# Designing a minibinder for adenylate kinase

The target is adenylate kinase from an unclassified Elusimicrobiota bacterium.

Target sequence: MRLVLLGPPGSGKGTQSVRLAGTLAIAHISTGDILRAAVREGTELGRKAESFIRQGGLVPDEVIVGMVEERIARADCSRGFIFDGFPRTIPQAEMLESRLGAGPRAGNGGAIDRVLYMDLDEESCVRRLAGRWTCPADGRTYNQFSQPPKAAGKCDRCGGALVQREDDRVGTVKNRLKVYLEQTRPLIGFYEKAGRLNRVDASRTPDQVFAELLNAVRQGAKA

Starting binder sequence: MTEEEIKAEVHRLAFEAYIAYQEQKPSDMAEVRRELAANPEVYALFRRILGEKTYNEIVGQFQ

Predicted complex (target, then binder):
Amino acid sequence: MRLVLLGPPGSGKGTQSVRLAGTLAIAHISTGDILRAAVREGTELGRKAESFIRQGGLVPDEVIVGMVEERIARADCSRGFIFDGFPRTIPQAEMLESRLGAGPRAGNGGAIDRVLYMDLDEESCVRRLAGRWTCPADGRTYNQFSQPPKAAGKCDRCGGALVQREDDRVGTVKNRLKVYLEQTRPLIGFYEKAGRLNRVDASRTPDQVFAELLNAVRQGAKA
Amino acid sequence: MTEEEIKAEVHRLAFEAYIAYQEQKPSDMAEVRRELAANPEVYALFRRILGEKTYNEIVGQFQ
């Protein structure tokens, strides 16, 4: 099972991708983990990526996709994987399709089985992120609208004061959401045209969203 | 900070900034910006290595 999870900031994408990976017994793959591991292990592609970054450049798509190929060839991906934060561009998606469609992990019909898009409107994204408060001591998060702390402004676990990150303020959230949608809209269209996109209403509860994501995966596997 | 410590910190932050950029994680990028703001020597070298165009592409989109 080869999955991609897409979603704007505030959609719960990270939490849902980890939960799906656990339930489906597949690997959760992030480009950050791939880059860190490749550099730590000193692979050829890891050294290339590090060199580009050290020189203040962008890592070329072929280097990123090559590291992804190396990652998914490992034994823990034999049952499948879910990508979180990759691909992010059309060239990455096209190159991924070309390489995985011809590689040893290729299935019938292409590189990726399903792309799951957690659809959340701007107002809901803003409300979730601007309402989010975090305990700096243990990283636990709260939302004043949907998951408030028991005592206002205090962490339920440690009693410490909750803080709002600057990047969660309304103006910052709106700008970042706009940038995200402009960059992601073509990618959604790419996978929609391929007939592999499922939209899930991310405004629902986390458990409802998870059930819909899981259903989309299981319906696709039966087809 | 020594010159070597400044260079090492710039490389570390460039790496973390690139990952935040690639994964579209504005919270992680905000952390990088806070660390840069805390050290003007690191920030100055960071800006020189990336250059204005790359800095705007990787970091500037998350402002």

Every structure here, and every gain, loss or tie in binding, is computed rather than measured.

## 1. Positions 19 and 27

Should we keep or toss p.Ile19His + p.Ser27Arg? Toss: predicted binding worsens sharply. In the parent sequence, the binder's Ile19 rests against target Gly32, Leu35 and Arg36, while Ser27 only grazes Arg132, Arg165 and Asp167. The edited binder cannot be placed reliably. A polar ring beside leucine or an added charge near arginines could be responsible.

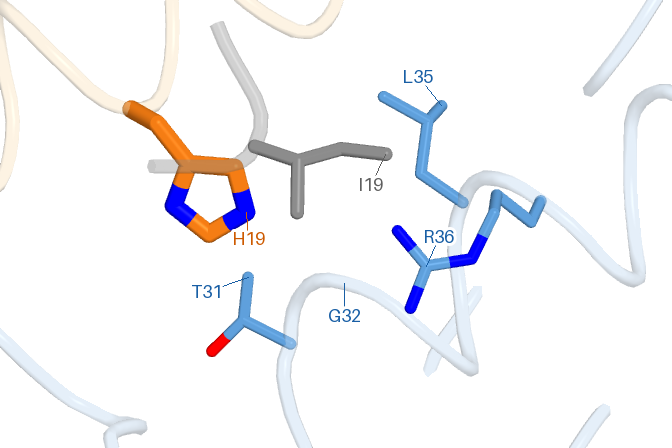
Binder edit p.Ile19His near target Thr31, Gly32, Leu35 and Arg36, with the old side chain gray, the new one orange and target residues blue. Here and below, any dashes link polar atoms that lie close in one sampled model; the text goes by what most predictions agree on, which may be fewer bonds.

## 2. Positions 11 and 18

Is p.His11Asn + p.Tyr18Leu a downgrade from the parent sequence? Yes, a large predicted downgrade. Binder His11 hydrogen-bonds to target Arg54, and Tyr18 lies against Leu35, Ile53, Leu58 and Val59. With both replaced, the model finds no convincing arrangement. Leucine may be too small for that hydrophobic patch, though its effect is not isolated.

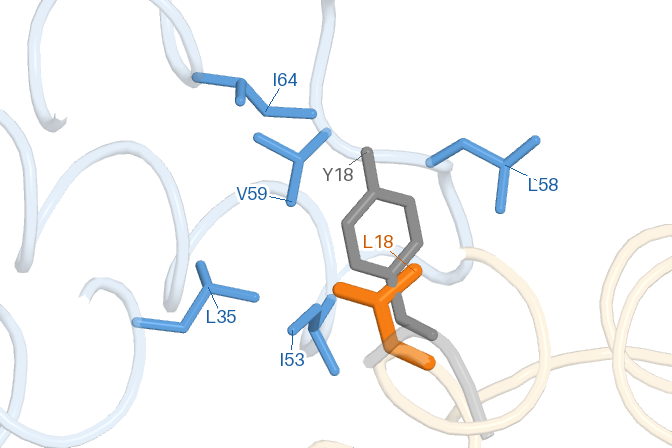
Edit p.Tyr18Leu with target Leu35, Ile53, Leu58, Val59 and Ile64.

## 3. Positions 11 and 62

Should p.His11Tyr + p.Phe62His bind worse than the parent sequence? No, it is expected to bind about as well, and is not adopted. Binder Tyr11 still leans on target Arg54, without histidine's hydrogen bond, which suggests that bond is dispensable. His62 touches target Thr172, whereas phenylalanine touched Arg176.

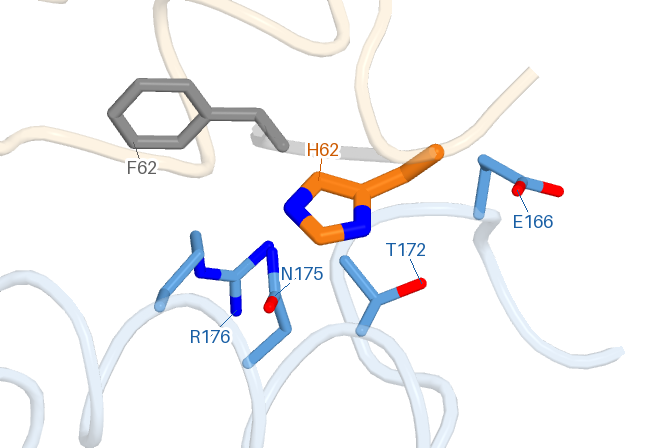
Edit p.Phe62His with target Glu166, Thr172, Asn175 and Arg176, the old binder overlaid on the new pose.

## 4. Positions 15 and 49

Does p.Phe15Ile + p.Ile49Tyr outperform the parent sequence? No, it is predicted to underperform. Binder Phe15 spans target Leu35, Arg36, Val39 and Ile53, while Ile49 merely brushes Arg54, Gln55 and Gly56. The new design's placement is uncertain. Isoleucine may cover too little of the ring's footprint, or tyrosine may crowd the edge.

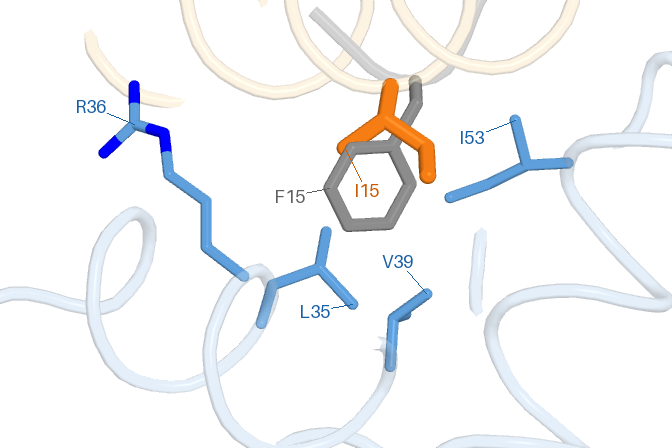
Edit p.Phe15Ile with target Leu35, Arg36, Val39 and Ile53.

## 5. Positions 22 and 61

Does p.Gln22Met + p.Gln61Val improve binding? No, modelled binding is neither better nor worse, so the parent sequence stays. The binder's glutamines lose their hydrogen bonds to target Gln92 and Gln183. Met22 keeps the contact with Thr31, reaches Leu35 and bonds to Arg88 through its backbone, while Val61 still touches Val179. Added hydrophobic contact may offset the lost bonds.

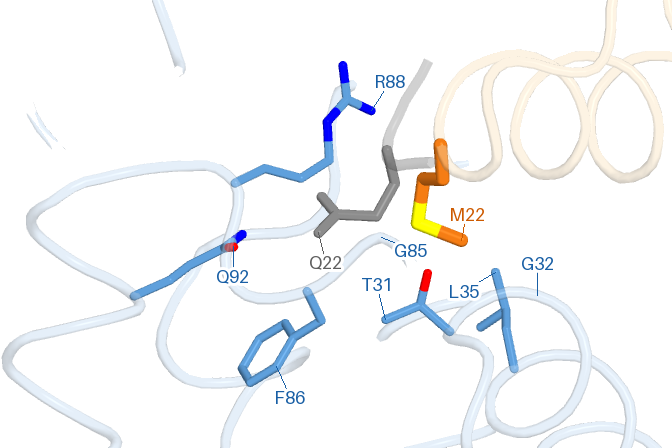
Edit p.Gln22Met with target Thr31, Gly32, Leu35, Gly85, Phe86, Arg88 and Gln92.

## 6. Positions 27 and 62

What does p.Ser27Met + p.Phe62Ile do to target engagement? It is predicted to weaken it. Binder Met27 settles against target Arg132, which serine only grazed, and binder Arg33 gains a salt bridge to Asp167. Ile62, however, touches Asn175 instead of Arg176. Histidine also gave up Arg176 in design 3 without evident cost, so the contacts leave this decline unexplained.

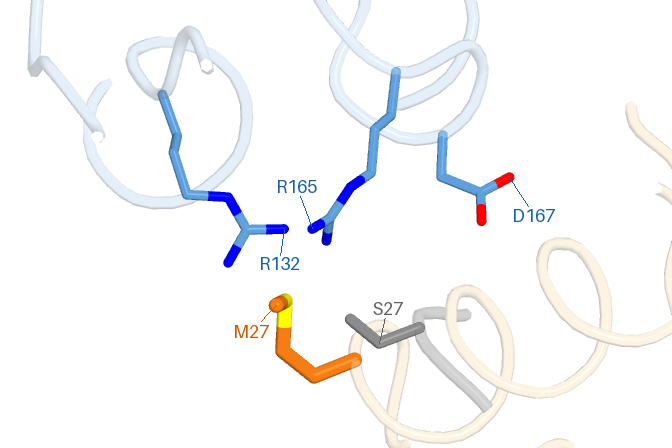
Edit p.Ser27Met with target Arg132, Arg165 and Asp167.

## 7. Positions 22 and 50

Is p.Gln22Glu + p.Leu50Met one to keep or toss? Keep: predicted binding improves, and this becomes the parent sequence. Binder Glu22 stays against target Thr31 and trades the Gln92 hydrogen bond for a salt bridge and a backbone hydrogen bond to Arg88. Met50 covers target Gly56, as leucine did. Charge pairing or methionine's flexibility could help, but this design cannot separate them.

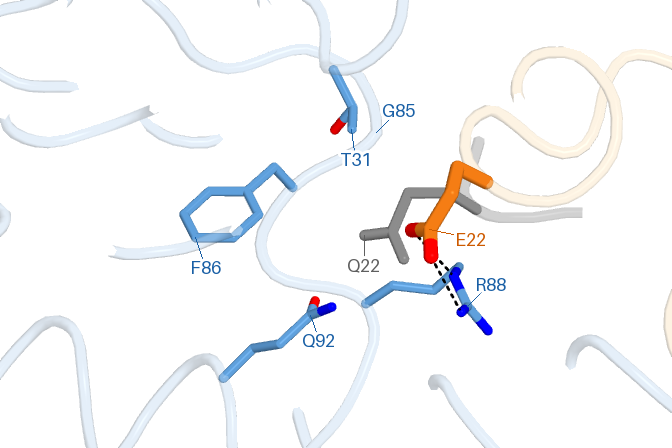
Edit p.Gln22Glu with target Thr31, Gly85, Phe86, Arg88 and Gln92.

## 8. Position 26

Should p.Pro26Gly count as a downgrade? Yes, a severe one by prediction. Pro26, in the binder's second helix, sits against target Arg176, and the glycine design has no dependable bound position. Glycine removes the ring and loosens the backbone, so both contact and local shape probably suffer.

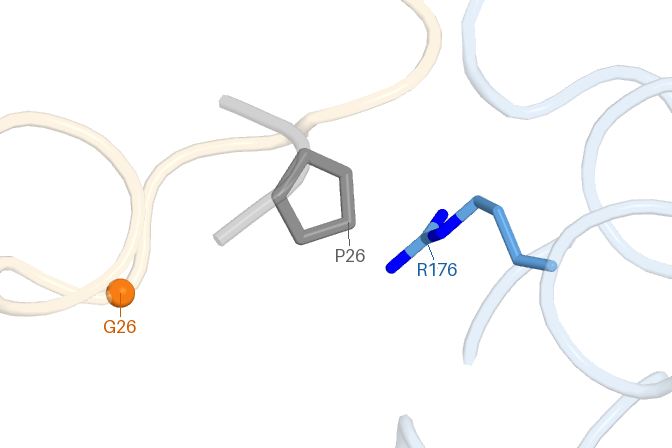
Edit p.Pro26Gly with target Arg176, the variant overlaid on the earlier design's pose.

## 9. Position 58

Would we expect p.Ile58Gln to bind worse than the parent sequence? Yes, the prediction is worse. The binder's Ile58 presses against the target's Leu58, which glutamine scarcely reaches. Binder Glu23 also loses contact with Gly32. Poorer coverage of the target's hydrophobic leucine is a plausible cause.

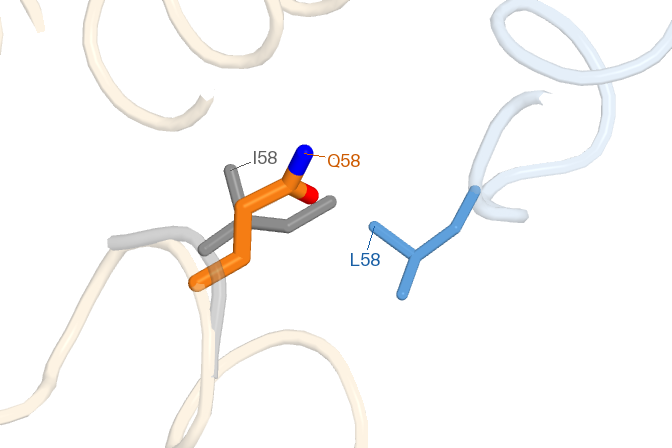
Binder edit p.Ile58Gln with target Leu58.

## 10. Position 22

Does p.Glu22Ser outperform the parent sequence? No, they are predicted to perform alike, and glutamate stays. Binder Ser22 retains the contact with target Thr31 and the backbone hydrogen bond to Arg88, but loses the salt bridge. That bridge therefore seems to add little, which makes it a doubtful explanation for design 7's gain.

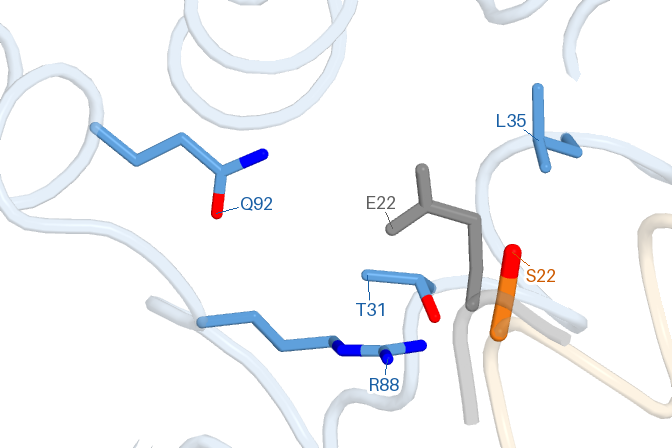
Edit p.Glu22Ser with target Thr31, Leu35, Arg88 and Gln92.

## 11. Position 57

Is p.Glu57Leu an improvement? No, computed binding is essentially level, and the edit is set aside. Binder Leu57 makes fuller contact with target Leu58 than glutamate does, but binder Tyr21 loses its contact with that same residue. One contact may simply replace another.

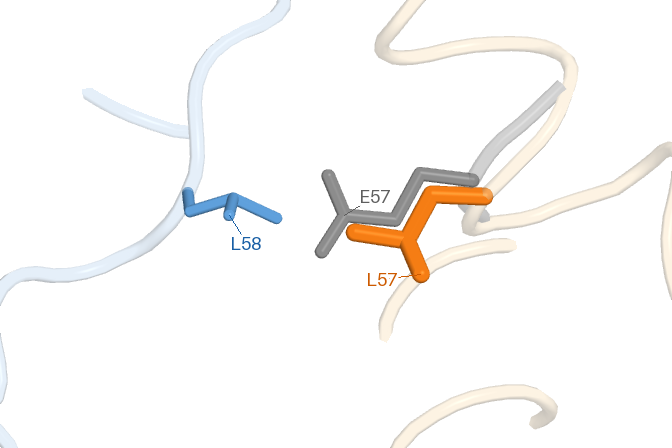
Edit p.Glu57Leu with target Leu58.

## 12. Positions 30 and 60

How does p.Ala30Lys + p.Gly60Asp affect engagement? The model predicts much weaker engagement. Neither binder position has a lasting target contact in the parent sequence. Lys30 now touches target Glu166, while Asp60 still has no steady partner. These contacts do not account for so large a loss.

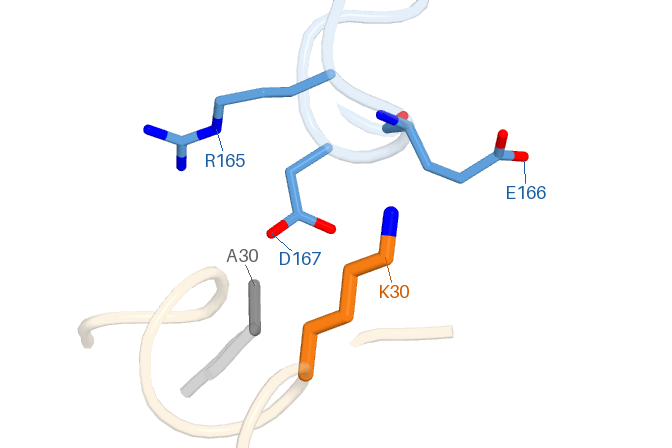
Edit p.Ala30Lys with target Arg165, Glu166 and Asp167.

## 13. Positions 16 and 58

Do we keep or toss p.Glu16Ala + p.Ile58Arg? Either would do: predicted binding is unaffected, and the parent sequence stands. Binder Ala16 gives up glutamate's salt bridge to target Arg36. Arg58 maintains contact with target Leu58, although binder Tyr21 loses it. Arginine's long hydrocarbon stem may stand in for isoleucine where glutamine could not.

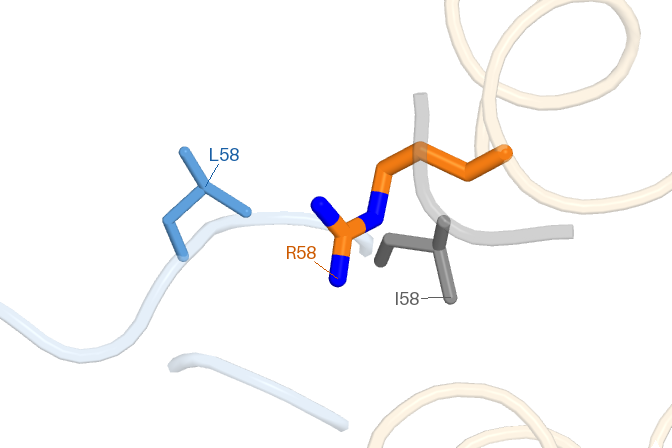
Binder edit p.Ile58Arg with target Leu58.

## 14. Positions 26 and 50

Is p.Pro26Arg + p.Met50Gln a step down? Yes, a steep predicted drop. Binder Pro26 and Met50 lie against target Arg176 and Gly56, respectively, and without them no credible complex emerges. Losing proline fits design 8, and arginine might also repel Arg176, but Gln50 could share the blame.

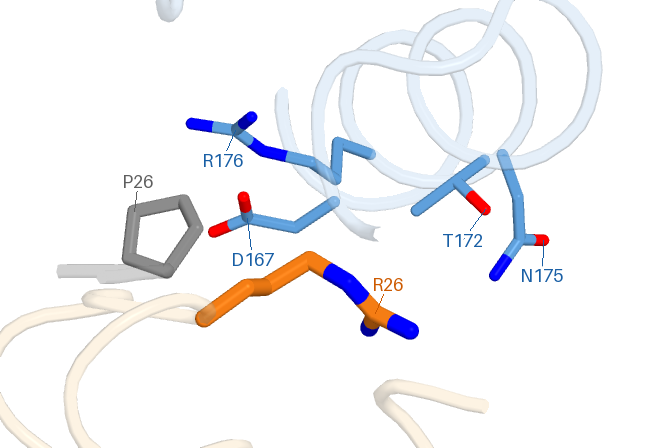
Edit p.Pro26Arg with target Asp167, Thr172, Asn175 and Arg176.

## 15. Positions 19 and 54

Should p.Ile19Val + p.Thr54Asn bind worse than the parent sequence? No, it is predicted to bind better, and becomes the new parent sequence. Binder Val19 keeps target Leu35 but withdraws from Gly32 and Arg36. Asn54 hydrogen-bonds to the backbone of target Gly56, which threonine by now only skims. Asparagine's longer reach may help, though neither edit is tested alone.

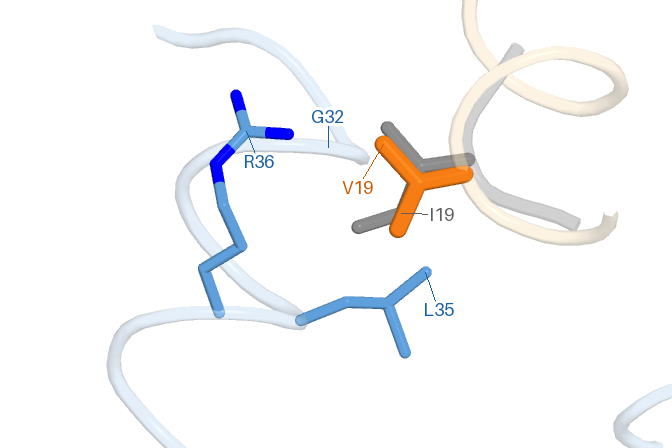
Edit p.Ile19Val with target Gly32, Leu35 and Arg36.

## 16. Position 23

Does p.Glu23Asp outperform the parent sequence? Yes, it does in the model, and is carried forward. Binder Asp23 keeps the hydrogen bond to target Gly32's backbone and remains near the like-charged Asp33, but drops glutamate's bonds to Ser30 and Arg36. Binder Glu16 now pairs with Arg36, Val19 touches it, and Gln63's backbone bonds to target Thr172. The shorter acid may let its neighbors settle better.

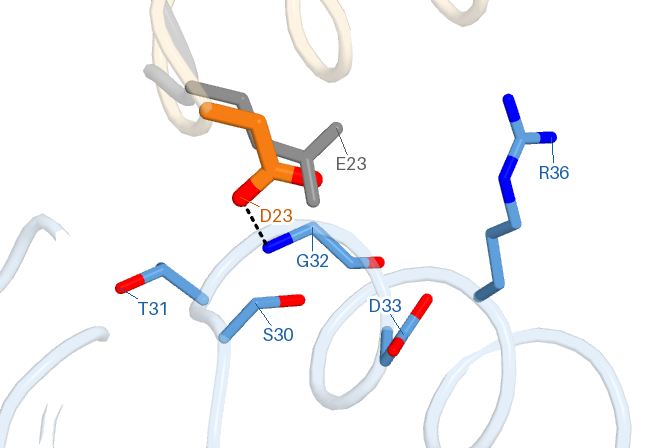
Edit p.Glu23Asp with target Ser30, Thr31, Gly32, Asp33 and Arg36.

## 17. Position 21

Does p.Tyr21Ser represent an improvement? No, it is a major predicted regression. Binder Tyr21 lies against target Leu58 and Arg88, whereas serine manages only a backbone hydrogen bond to Arg88. Binder Glu22 also loses contact with Leu35, and Asp23 replaces Glu16 as Arg36's partner. The ring's bulk appears important here.

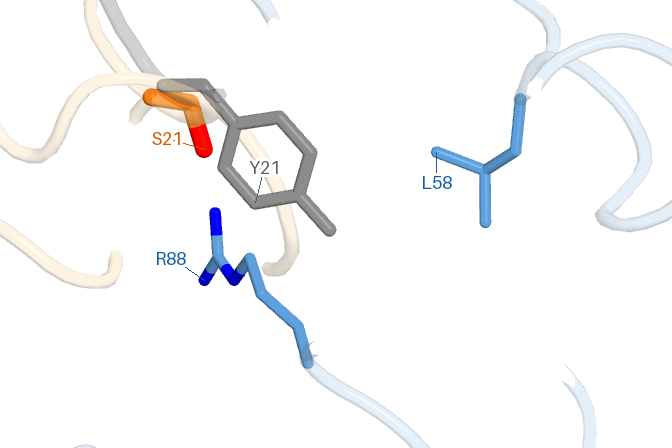
Edit p.Tyr21Ser with target Leu58 and Arg88.

## 18. Position 18

What follows from p.Tyr18Asp? Predicted engagement is far weaker. Binder Tyr18 fits against target Leu35, Ile53, Leu58 and Val59, and hydrogen-bonds to Val59's backbone. With aspartate, the model cannot settle on a bound arrangement. A short, charged side chain probably leaves this hydrophobic patch unfilled, as leucine may have in design 2.

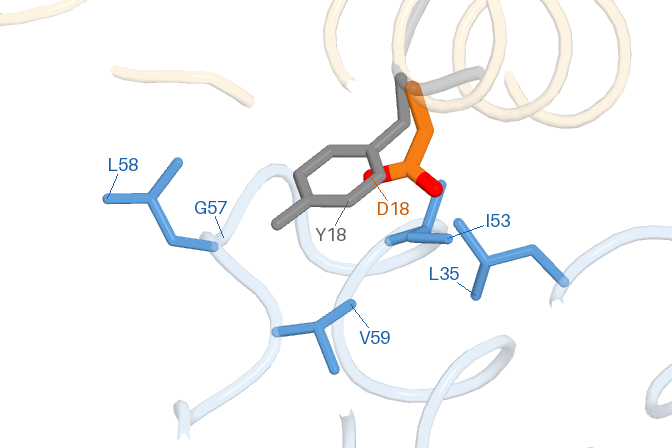
Edit p.Tyr18Asp with target Leu35, Ile53, Gly57, Leu58 and Val59, the variant overlaid on the earlier design's pose.

## What this target wants

The best overall is design 16, carrying p.Ile19Val + p.Gln22Glu + p.Glu23Asp + p.Leu50Met + p.Thr54Asn. It is predicted to bind far better than the starting binder, with a confidently modelled interface.

Final binder sequence: MTEEEIKAEVHRLAFEAYVAYEDQKPSDMAEVRRELAANPEVYALFRRIMGEKNYNEIVGQFQ

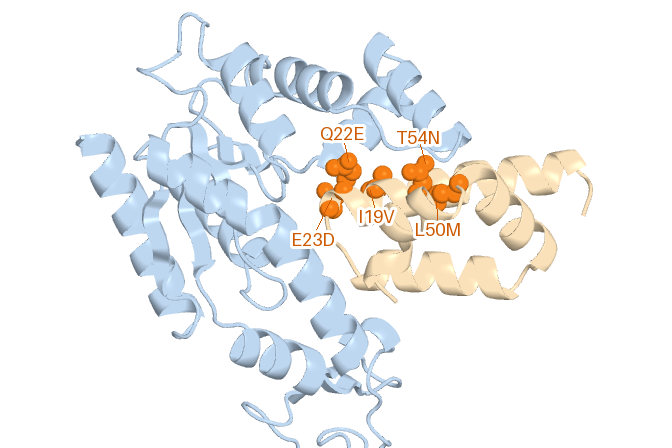
The final complex, with the target pale blue, the binder pale orange and side chains that differ from the start as orange spheres.

The predictions favor large aromatic side chains along the binder's first helix: Tyr18 against the target's hydrophobic Leu35, Ile53, Leu58 and Val59, and Tyr21 against Leu58 and Arg88. Phe15 probably belongs with them, although it changes only in a paired edit. They also favor Pro26 against target Arg176, and a side chain at binder position 58 that can cover target Leu58.

Around this core, the model prefers the short acid Asp23 at target Gly32's backbone. Val19 beside target Leu35, and Met50 and Asn54 at target Gly56, belong to favored pairs whose individual contributions are unknown. Binder positions 11, 16, 22, 57 and 61 appear more tolerant.

The predictions argue against small polar replacements for the tyrosines, removing Pro26, and glutamine at binder position 58. They also caution against counting on a salt bridge or an extra contact, since either can come or go with no change in expected binding.